Editing a nanobody against a DUF1488 protein

The starting design is a nanobody that meets a mostly helical patch on a DUF1488 domain-containing protein from Caulifigura coniformis. Its CDR1 loop lies by target K48, G52 and R55, CDR2 rests on the stretch from D45 to R55, CDR3 reaches H50, F51, I56 and N65, and the framework touches T49, L88 and E92. All structures and effects on binding here are computed estimates, untested by experiment.

Target sequence: MRIGMLPLEKQVVFHRDERWIEKDQAMGVTVEVAGRRVTCLVSEDVLKTHFGSLRIGRFQAFRENRQQIEEVIARKIQPGETALQLGLTDFEDSADFIPWER

Starting nanobody: QVQLQESGGGLVQSGGSLRLSCAASRNILDFVTIGWYRQAPGNQRELVASIFFDGSTLYVDSVKGRFTISRDIAENTVYLQMNSLNPEDTAVYYCKGSIYERGPLQRYWGKGTQVTVSS

Predicted starting complex, target first:
């Protein structure tokens, strides 16, 4: 878990429990917001398109890019939700947040 | 090191067609993903289509059936064939390539090519 990488106005705790959920065709991970657990789903399409899972596998793609994925979750998650589903459009902004871009 | 150069943009009437090209400075099979994105004024950049290193493709719903992404490995070039264009397709189109080399995924963008569809 990376401390100090989250927005100060939103307190989010990320679990290291990523698991493939076949029914949803997504990687699931648990996140706590204000002491409440939210299941976040990162779709197969996201992993393929933005993180290269077809070459390195879905778990490695998630883990190699955990920081970026967690930053997107932190921006999108809202108090009171019990689940969050992330699709292709949720990660399009993050393509511009990588410090190595020109 | 890595350079991507788009070409093929221009002005076209509604219902018309354009083909965009993205020339890469290295073997396109080195990329895990090469994709086309677009950005209209005042909007965020959005995905249009992707081609993966194994040749499989993915399209967003708004372009399915109208746009086709393809590649020519010998020419190190990825194409976006755009048919049945409408004014909502007006945007700057960008090519993006993603590579794993020695650590986190590296992403490279072209400079973009303008597509304008008049009504």
């Amino acid at each position: 878990m990376r401390i100090g990488m989250l927005p100060l106005e939103k307190q989010v705790v990320f679990h290291r429990d990523e698991r493939w959920i076949e029914k949803d065709q997504a990687m699931g991970v648990t996140v706590e917001v204000a002491g409440r657990r939210v299941t976040c789903l990162v779709s197969e399409d996201v992993l393929k398109t933005h993180f290269g899972s077809l070459r390195i596998g879905r778990f490695q793609a998630f883990r190699e890019n955990r920081q970026q994925i967690e930053e997107v979750i932190a921006r999108k998650i809202q108090p009171g939700e019990t689940a969050l589903q992330l699709g292709l459009t949720d990660f399009e902004d993050s393509a511009d947040f990588i410090p190595w871009e020109r | 090191q890595v350079q991507l150069q788009e070409s093929g943009g221009g002005l076209v009437q509604s219902g018309g067609s354009l083909r965009l090209s993205c020339a890469a400075s290295r073997n396109i099979l080195d990329f895990v993903t090469i994709g086309w994105y677009r950005q209209a004024p005042g909007n965020q950049r959005e995905l249009v289509a992707s081609i993966f290193f194994d040749g499989s493709t993915l399209y967003v719903d708004s372009v399915k059936g109208r746009f086709t992404i393809s590649r020519d490995i010998a020419e190190n070039t990825v194409y976006l064939q755009m048919n049945s264009l409408n004014p909502e397709d007006t945007a700057v189109y960008y090519c993006k390539g993603s590579i794993y080399e020695r650590g986190p995924l590296q992403r490279y963008w072209g400079k973009g090519t303008q597509v304008t569809v008049s009504s």

Residues are numbered sequentially along each chain, without an antibody numbering scheme. Each design makes one binder edit to the baseline, the best design so far.

1. In CDR1, T33 hydrogen-bonds to the backbone of target K48. What does T to V at position 33 do? Result: The predicted effect is positive, and this becomes the baseline. Valine gives up the bond and only grazes target K48 and T49. It resembles threonine in shape, so the site may simply prefer a nonpolar group of that size.

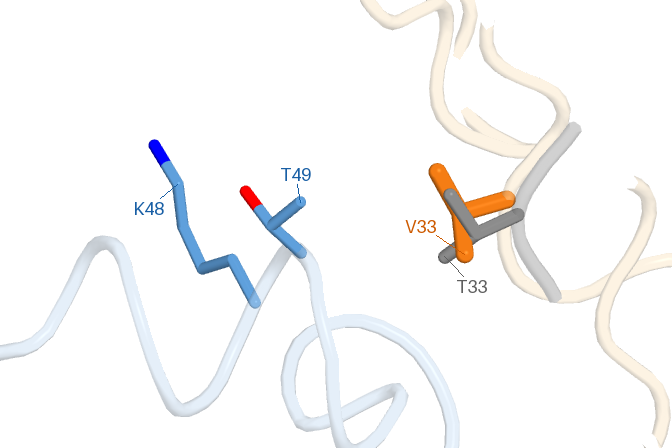
T to V at position 33 beside target K48 and T49, with the old side chain gray, the new one orange and target residues blue. These views use one predicted model apiece and draw its polar contacts as dashes; the discussion ignores those that don't recur across predictions.

2. In CDR3, Y100 packs against target F51, G52 and I56 and hydrogen-bonds to N65 and the F51 backbone. How does Y to E at position 100 fare? Result: Predicted binding is far weaker, so the baseline stands. The model finds no reliable placement for the binder. A charge is probably a poor substitute for a ring on this largely nonpolar patch.

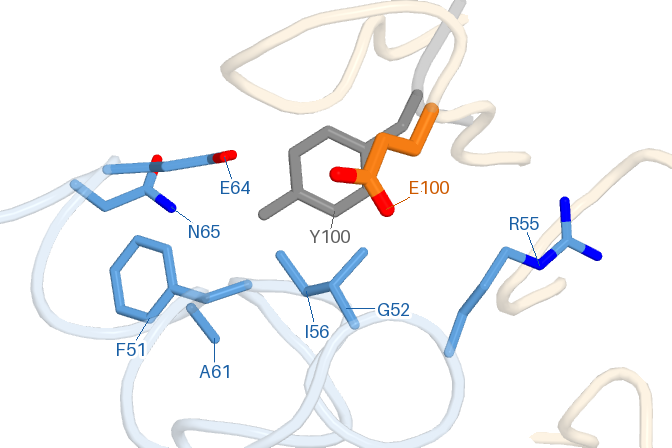
Y to E at position 100, with target F51, G52, I56 and N65.

3. R107, also in CDR3, hydrogen-bonds to the backbone of target H50. What follows from R to T at position 107? Result: Predicted affinity falls, and arginine stays. Threonine makes no lasting contact, probably being too short, and binder L29 loses its backbone bond to target R55.

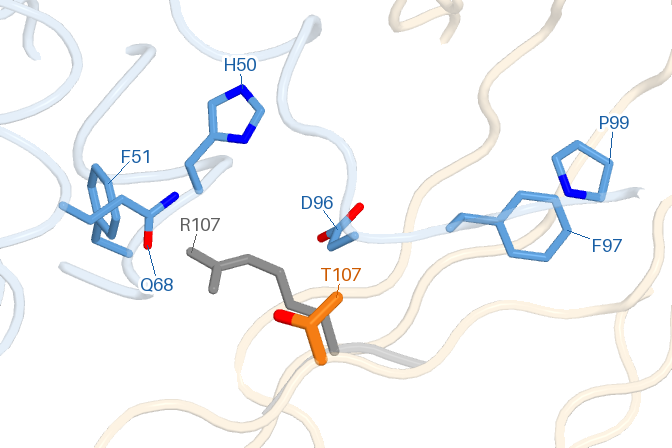
R to T at position 107, with target H50, F51 and D96.

4. V33 sits lightly against target K48 and T49. What about V to Y at position 33? Result: By the model, this design is much less likely to bind and is dropped. No dependable pose emerges, which suggests there is too little room for a ring.

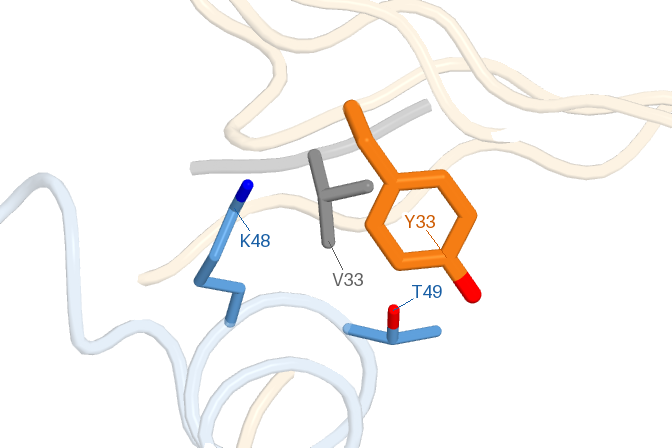
V to Y at position 33, with target K48 and T49.

5. Y108 in CDR3 has no consistent contact with the target. Does Y to L at position 108 matter? Result: Predicted binding is about the same, and the baseline holds. Leucine brushes target W100 and binder R107 gains a hydrogen bond to target Q68, but this position seems peripheral.

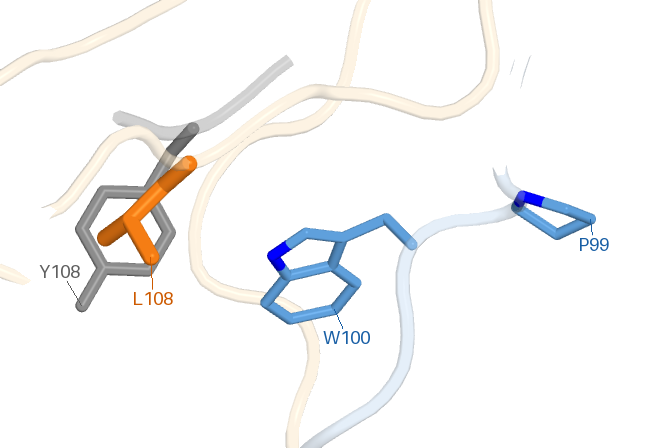
Y to L at position 108, with target P99 and W100.

6. F52 in CDR2 lies against target K48, T49 and L54. What happens with F to Q at position 52? Result: The predicted effect is negative, so phenylalanine remains. Glutamine touches K48 and L54 but loses T49. Contacts gained by binder D30, L47 and L58 apparently cannot replace the ring's broad nonpolar face.

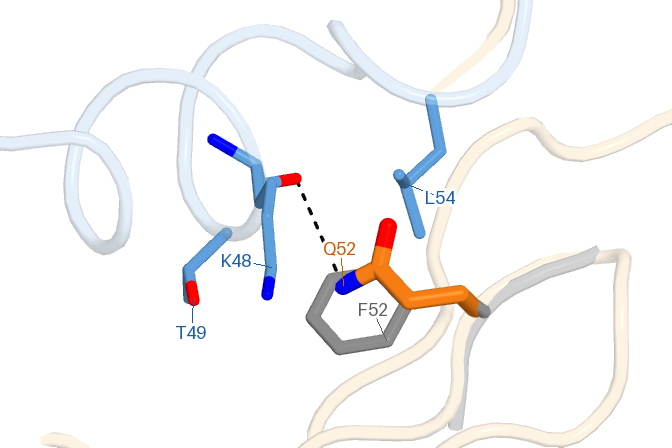
F to Q at position 52, with target K48, T49 and L54.

7. L29 in CDR1 hydrogen-bonds through its backbone to target R55. What does L to M at position 29 bring? Result: Predicted affinity hardly moves, and the edit is not kept. The bond survives, as might be expected when it does not use the side chain.

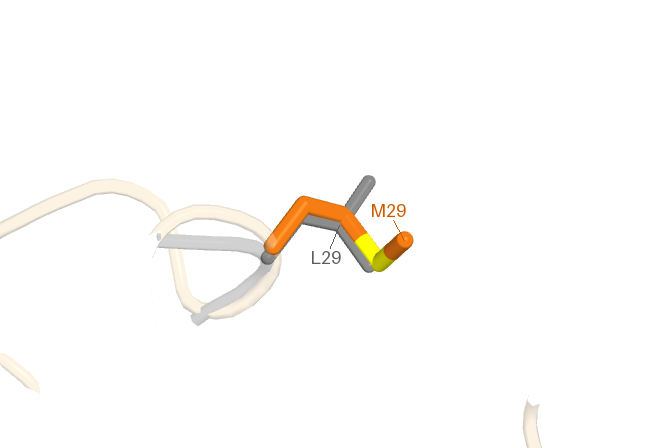
L to M at position 29, with no target residue near enough to draw.

8. L105 in CDR3 packs against target F51. How does L to Q at position 105 compare? Result: Predicted binding is weaker, and leucine stays. Glutamine bonds to the target H50 backbone, but the binder shifts, and its L29 and Y100 lose their bonds to target R55 and F51. Nonpolar contact with F51 may help hold the loop in place.

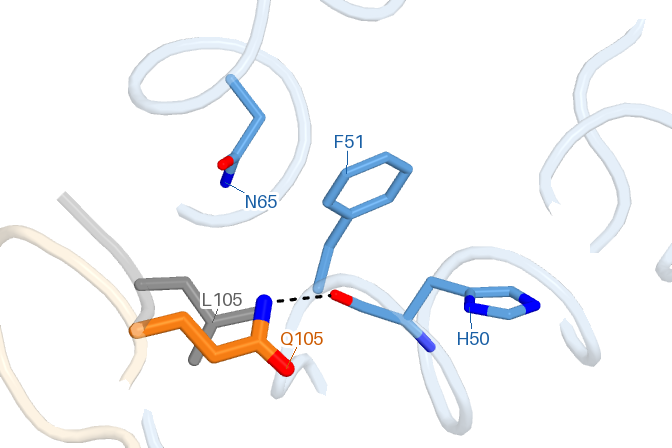
L to Q at position 105, with target H50, F51 and N65.

9. F52 covers target T49, L54 and the positively charged K48. What comes of F to E at position 52? Result: Predicted affinity falls sharply, leaving the baseline as it is. Glutamate touches K48 and L54, loses T49 and forms no salt bridge. Burying an unpaired charge would explain why it fares worse than glutamine.

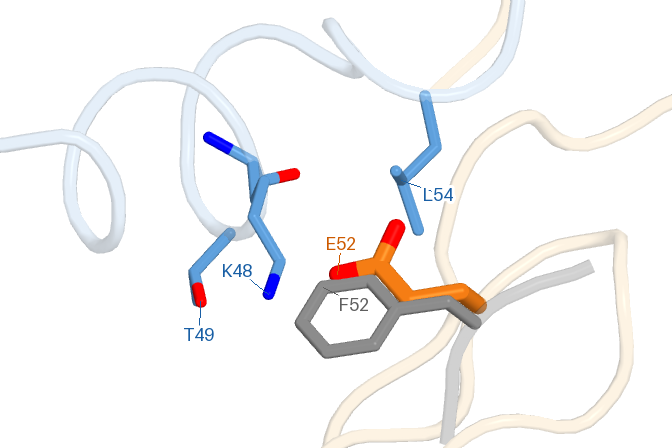
F to E at position 52, with target K48, T49 and L54.

10. S50 in CDR2 only skims target T49. What is the effect of S to P at position 50? Result: The design is more likely to bind, by the model, and becomes the baseline. Proline packs against T49, and binder V32, L58 and Y100 gain packing with target L54, L88 and R55, respectively. Binder L29 loses its bond to R55, and Y100 its F51 packing and N65 bond. The compact ring plausibly fills a small gap.

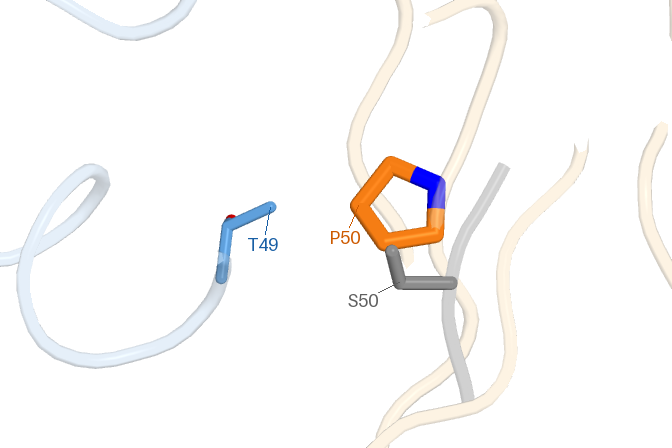
S to P at position 50, with target T49.

11. Y100 now rests on target G52, R55 and I56, still bonded to the F51 backbone. Where does Y to Q at position 100 lead? Result: Predicted binding is weaker, and the edit is set aside. Glutamine keeps only the I56 contact, suggesting that even an uncharged polar chain cannot cover this surface as a ring does.

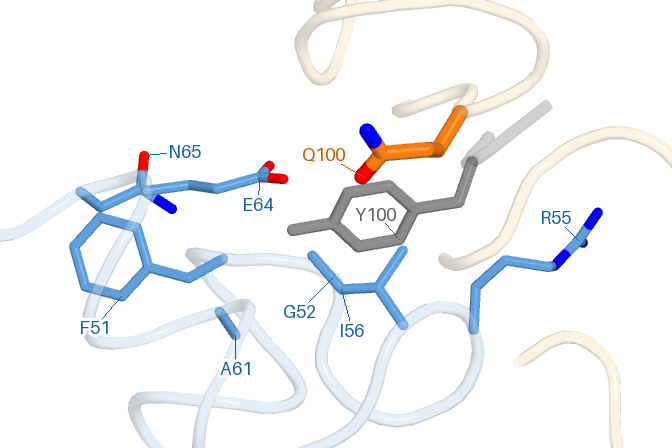
Y to Q at position 100, with target F51, G52, R55 and I56.

12. V33 makes only light contact with target K48 and T49. What does V to A at position 33 change? Result: Predicted affinity falls, so valine stays. Alanine has no stable contact, and binder V32 loses target L54. With tyrosine also disfavored, the site seems to need an intermediate size.

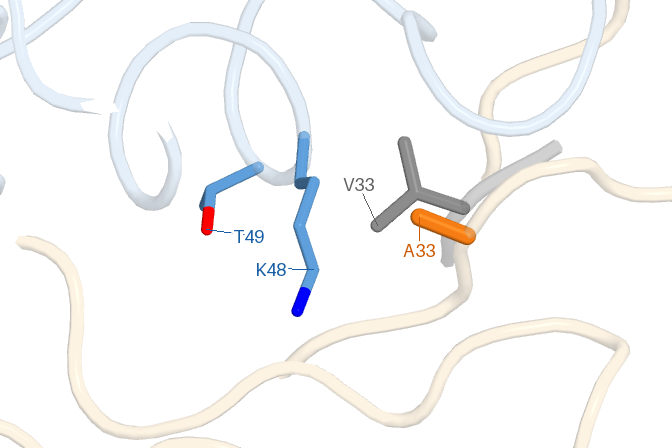
V to A at position 33, with target K48 and T49.

13. P50 sits against target T49. How does P to Y at position 50 turn out? Result: The predicted effect is strongly negative, and proline remains. Tyrosine still touches T49, but the pose moves. Despite new hydrogen bonds elsewhere, binder L47 loses target T49 and L88, and binder V32 loses L54. The bulky ring probably wedges the surfaces apart.

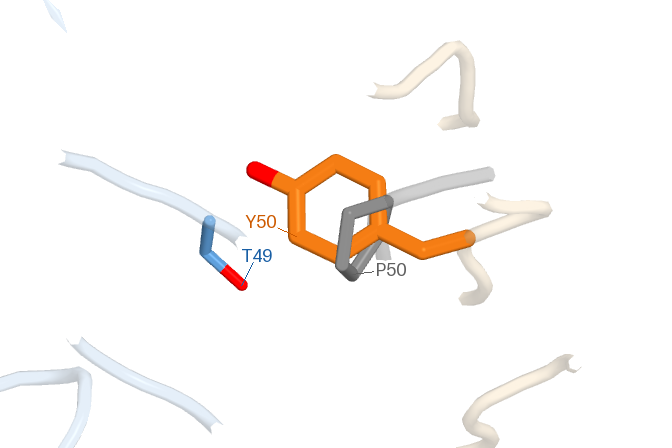
P to Y at position 50, with target T49.

14. L58 in CDR2 packs against target D45 and L88. What about L to Q at position 58? Result: The model rates this design less likely to bind, and it is dropped. Glutamine hydrogen-bonds to D45 but leaves L88, while binder V32 and Y100 lose packing. Hydrogen bonds gained here and elsewhere seem not to repay those losses.

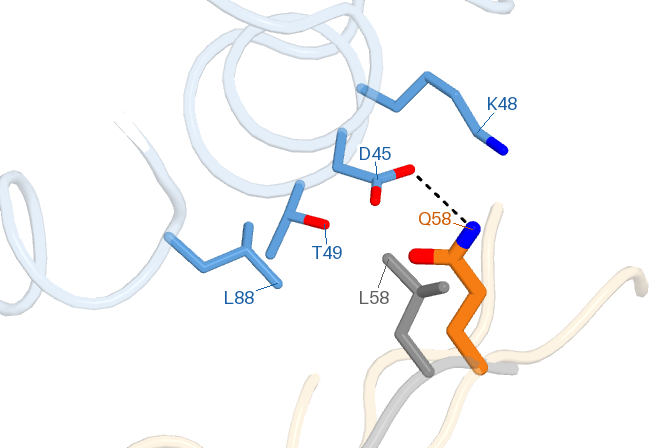
L to Q at position 58, with target D45 and L88.

15. With L58 again against target D45 and L88, what does L to I at position 58 do? Result: Predicted binding is essentially unchanged, so the baseline stands. Isoleucine keeps D45 but not L88, and binder L29 regains its bond to target R55. Since glutamine also loses L88, nonpolar character may matter more than that particular contact.

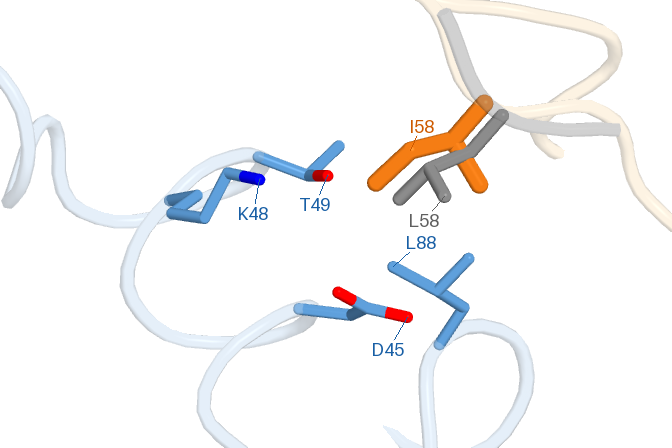
L to I at position 58, with target D45 and L88.

16. Y100 lies on target G52, R55 and I56, with a hydrogen bond to the F51 backbone. What follows from Y to F at position 100? Result: Predicted affinity rises, making this the baseline. Phenylalanine keeps the packing without the bond. The ring appears to be what counts, and the hydroxyl may cost more to strip of water than its bond returns.

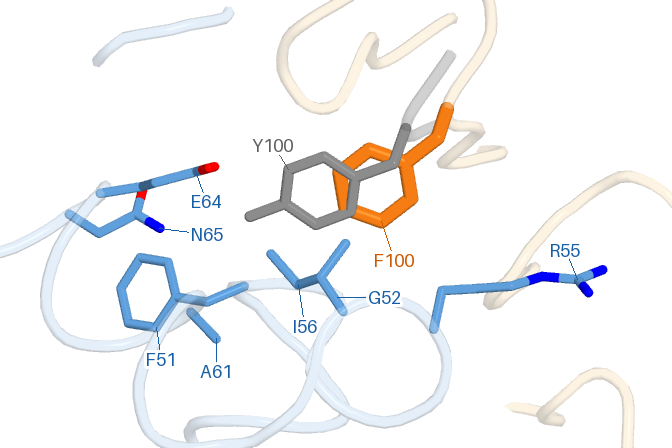
Y to F at position 100, with target F51, G52, R55 and I56.

17. F53 in CDR2 contacts target L54 and R55. How does F to I at position 53 fare? Result: The predicted effect is neutral, and phenylalanine stays. Isoleucine keeps L54 but loses R55, and binder V60 loses target T89. The contacts do not explain why this costs so little.

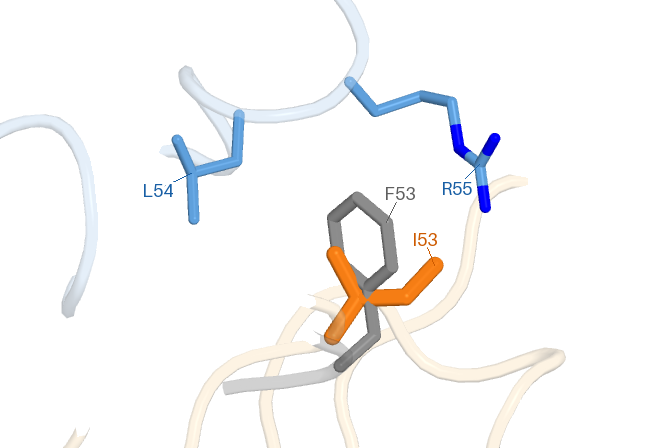
F to I at position 53, with target L54 and R55.

The best design overall is design 16, which combines T to V at position 33, S to P at position 50 and Y to F at position 100. Its predicted binding is far stronger than the starting design's, though the modeled interface is only moderately certain.

Final nanobody: QVQLQESGGGLVQSGGSLRLSCAASRNILDFVVIGWYRQAPGNQRELVAPIFFDGSTLYVDSVKGRFTISRDIAENTVYLQMNSLNPEDTAVYYCKGSIFERGPLQRYWGKGTQVTVSS

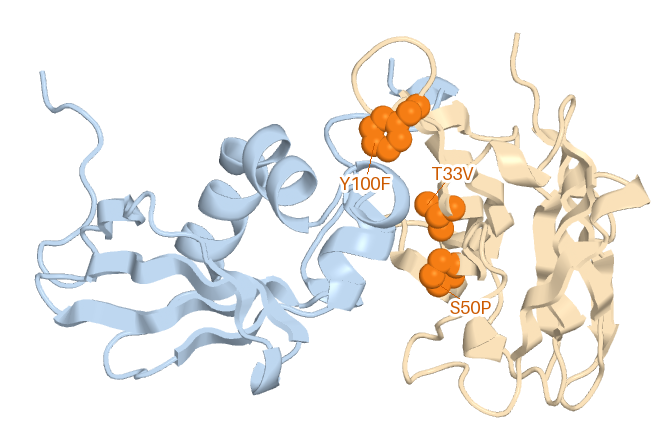
The final complex, with the target pale blue, the binder pale orange and side chains that differ from the start as orange spheres.

For this target, the predictions favor nonpolar side chains of well-matched size. Aromatic rings suit binder position 52, over target K48, T49 and L54, and position 100, over target G52, R55 and I56, where phenylalanine is preferred. Near target T49, compact residues do best: valine at binder position 33 and proline at 50. Leucine or isoleucine serves at position 58, and leucine at 105 covers target F51.

Polar contacts have a place too. Binder R107 is worth keeping, and in the final model it reaches the target H50 backbone and forms a salt bridge with D96. Binder Y37 and K96 engage target D93, though neither is edited here. Binder positions 29, 53 and 108 tolerate the substitutions tried. The predictions argue against glutamate at 52 or 100, tyrosine at 33 or 50, shrinking 33 to alanine, and trading nonpolar packing for glutamine, even when it adds a hydrogen bond.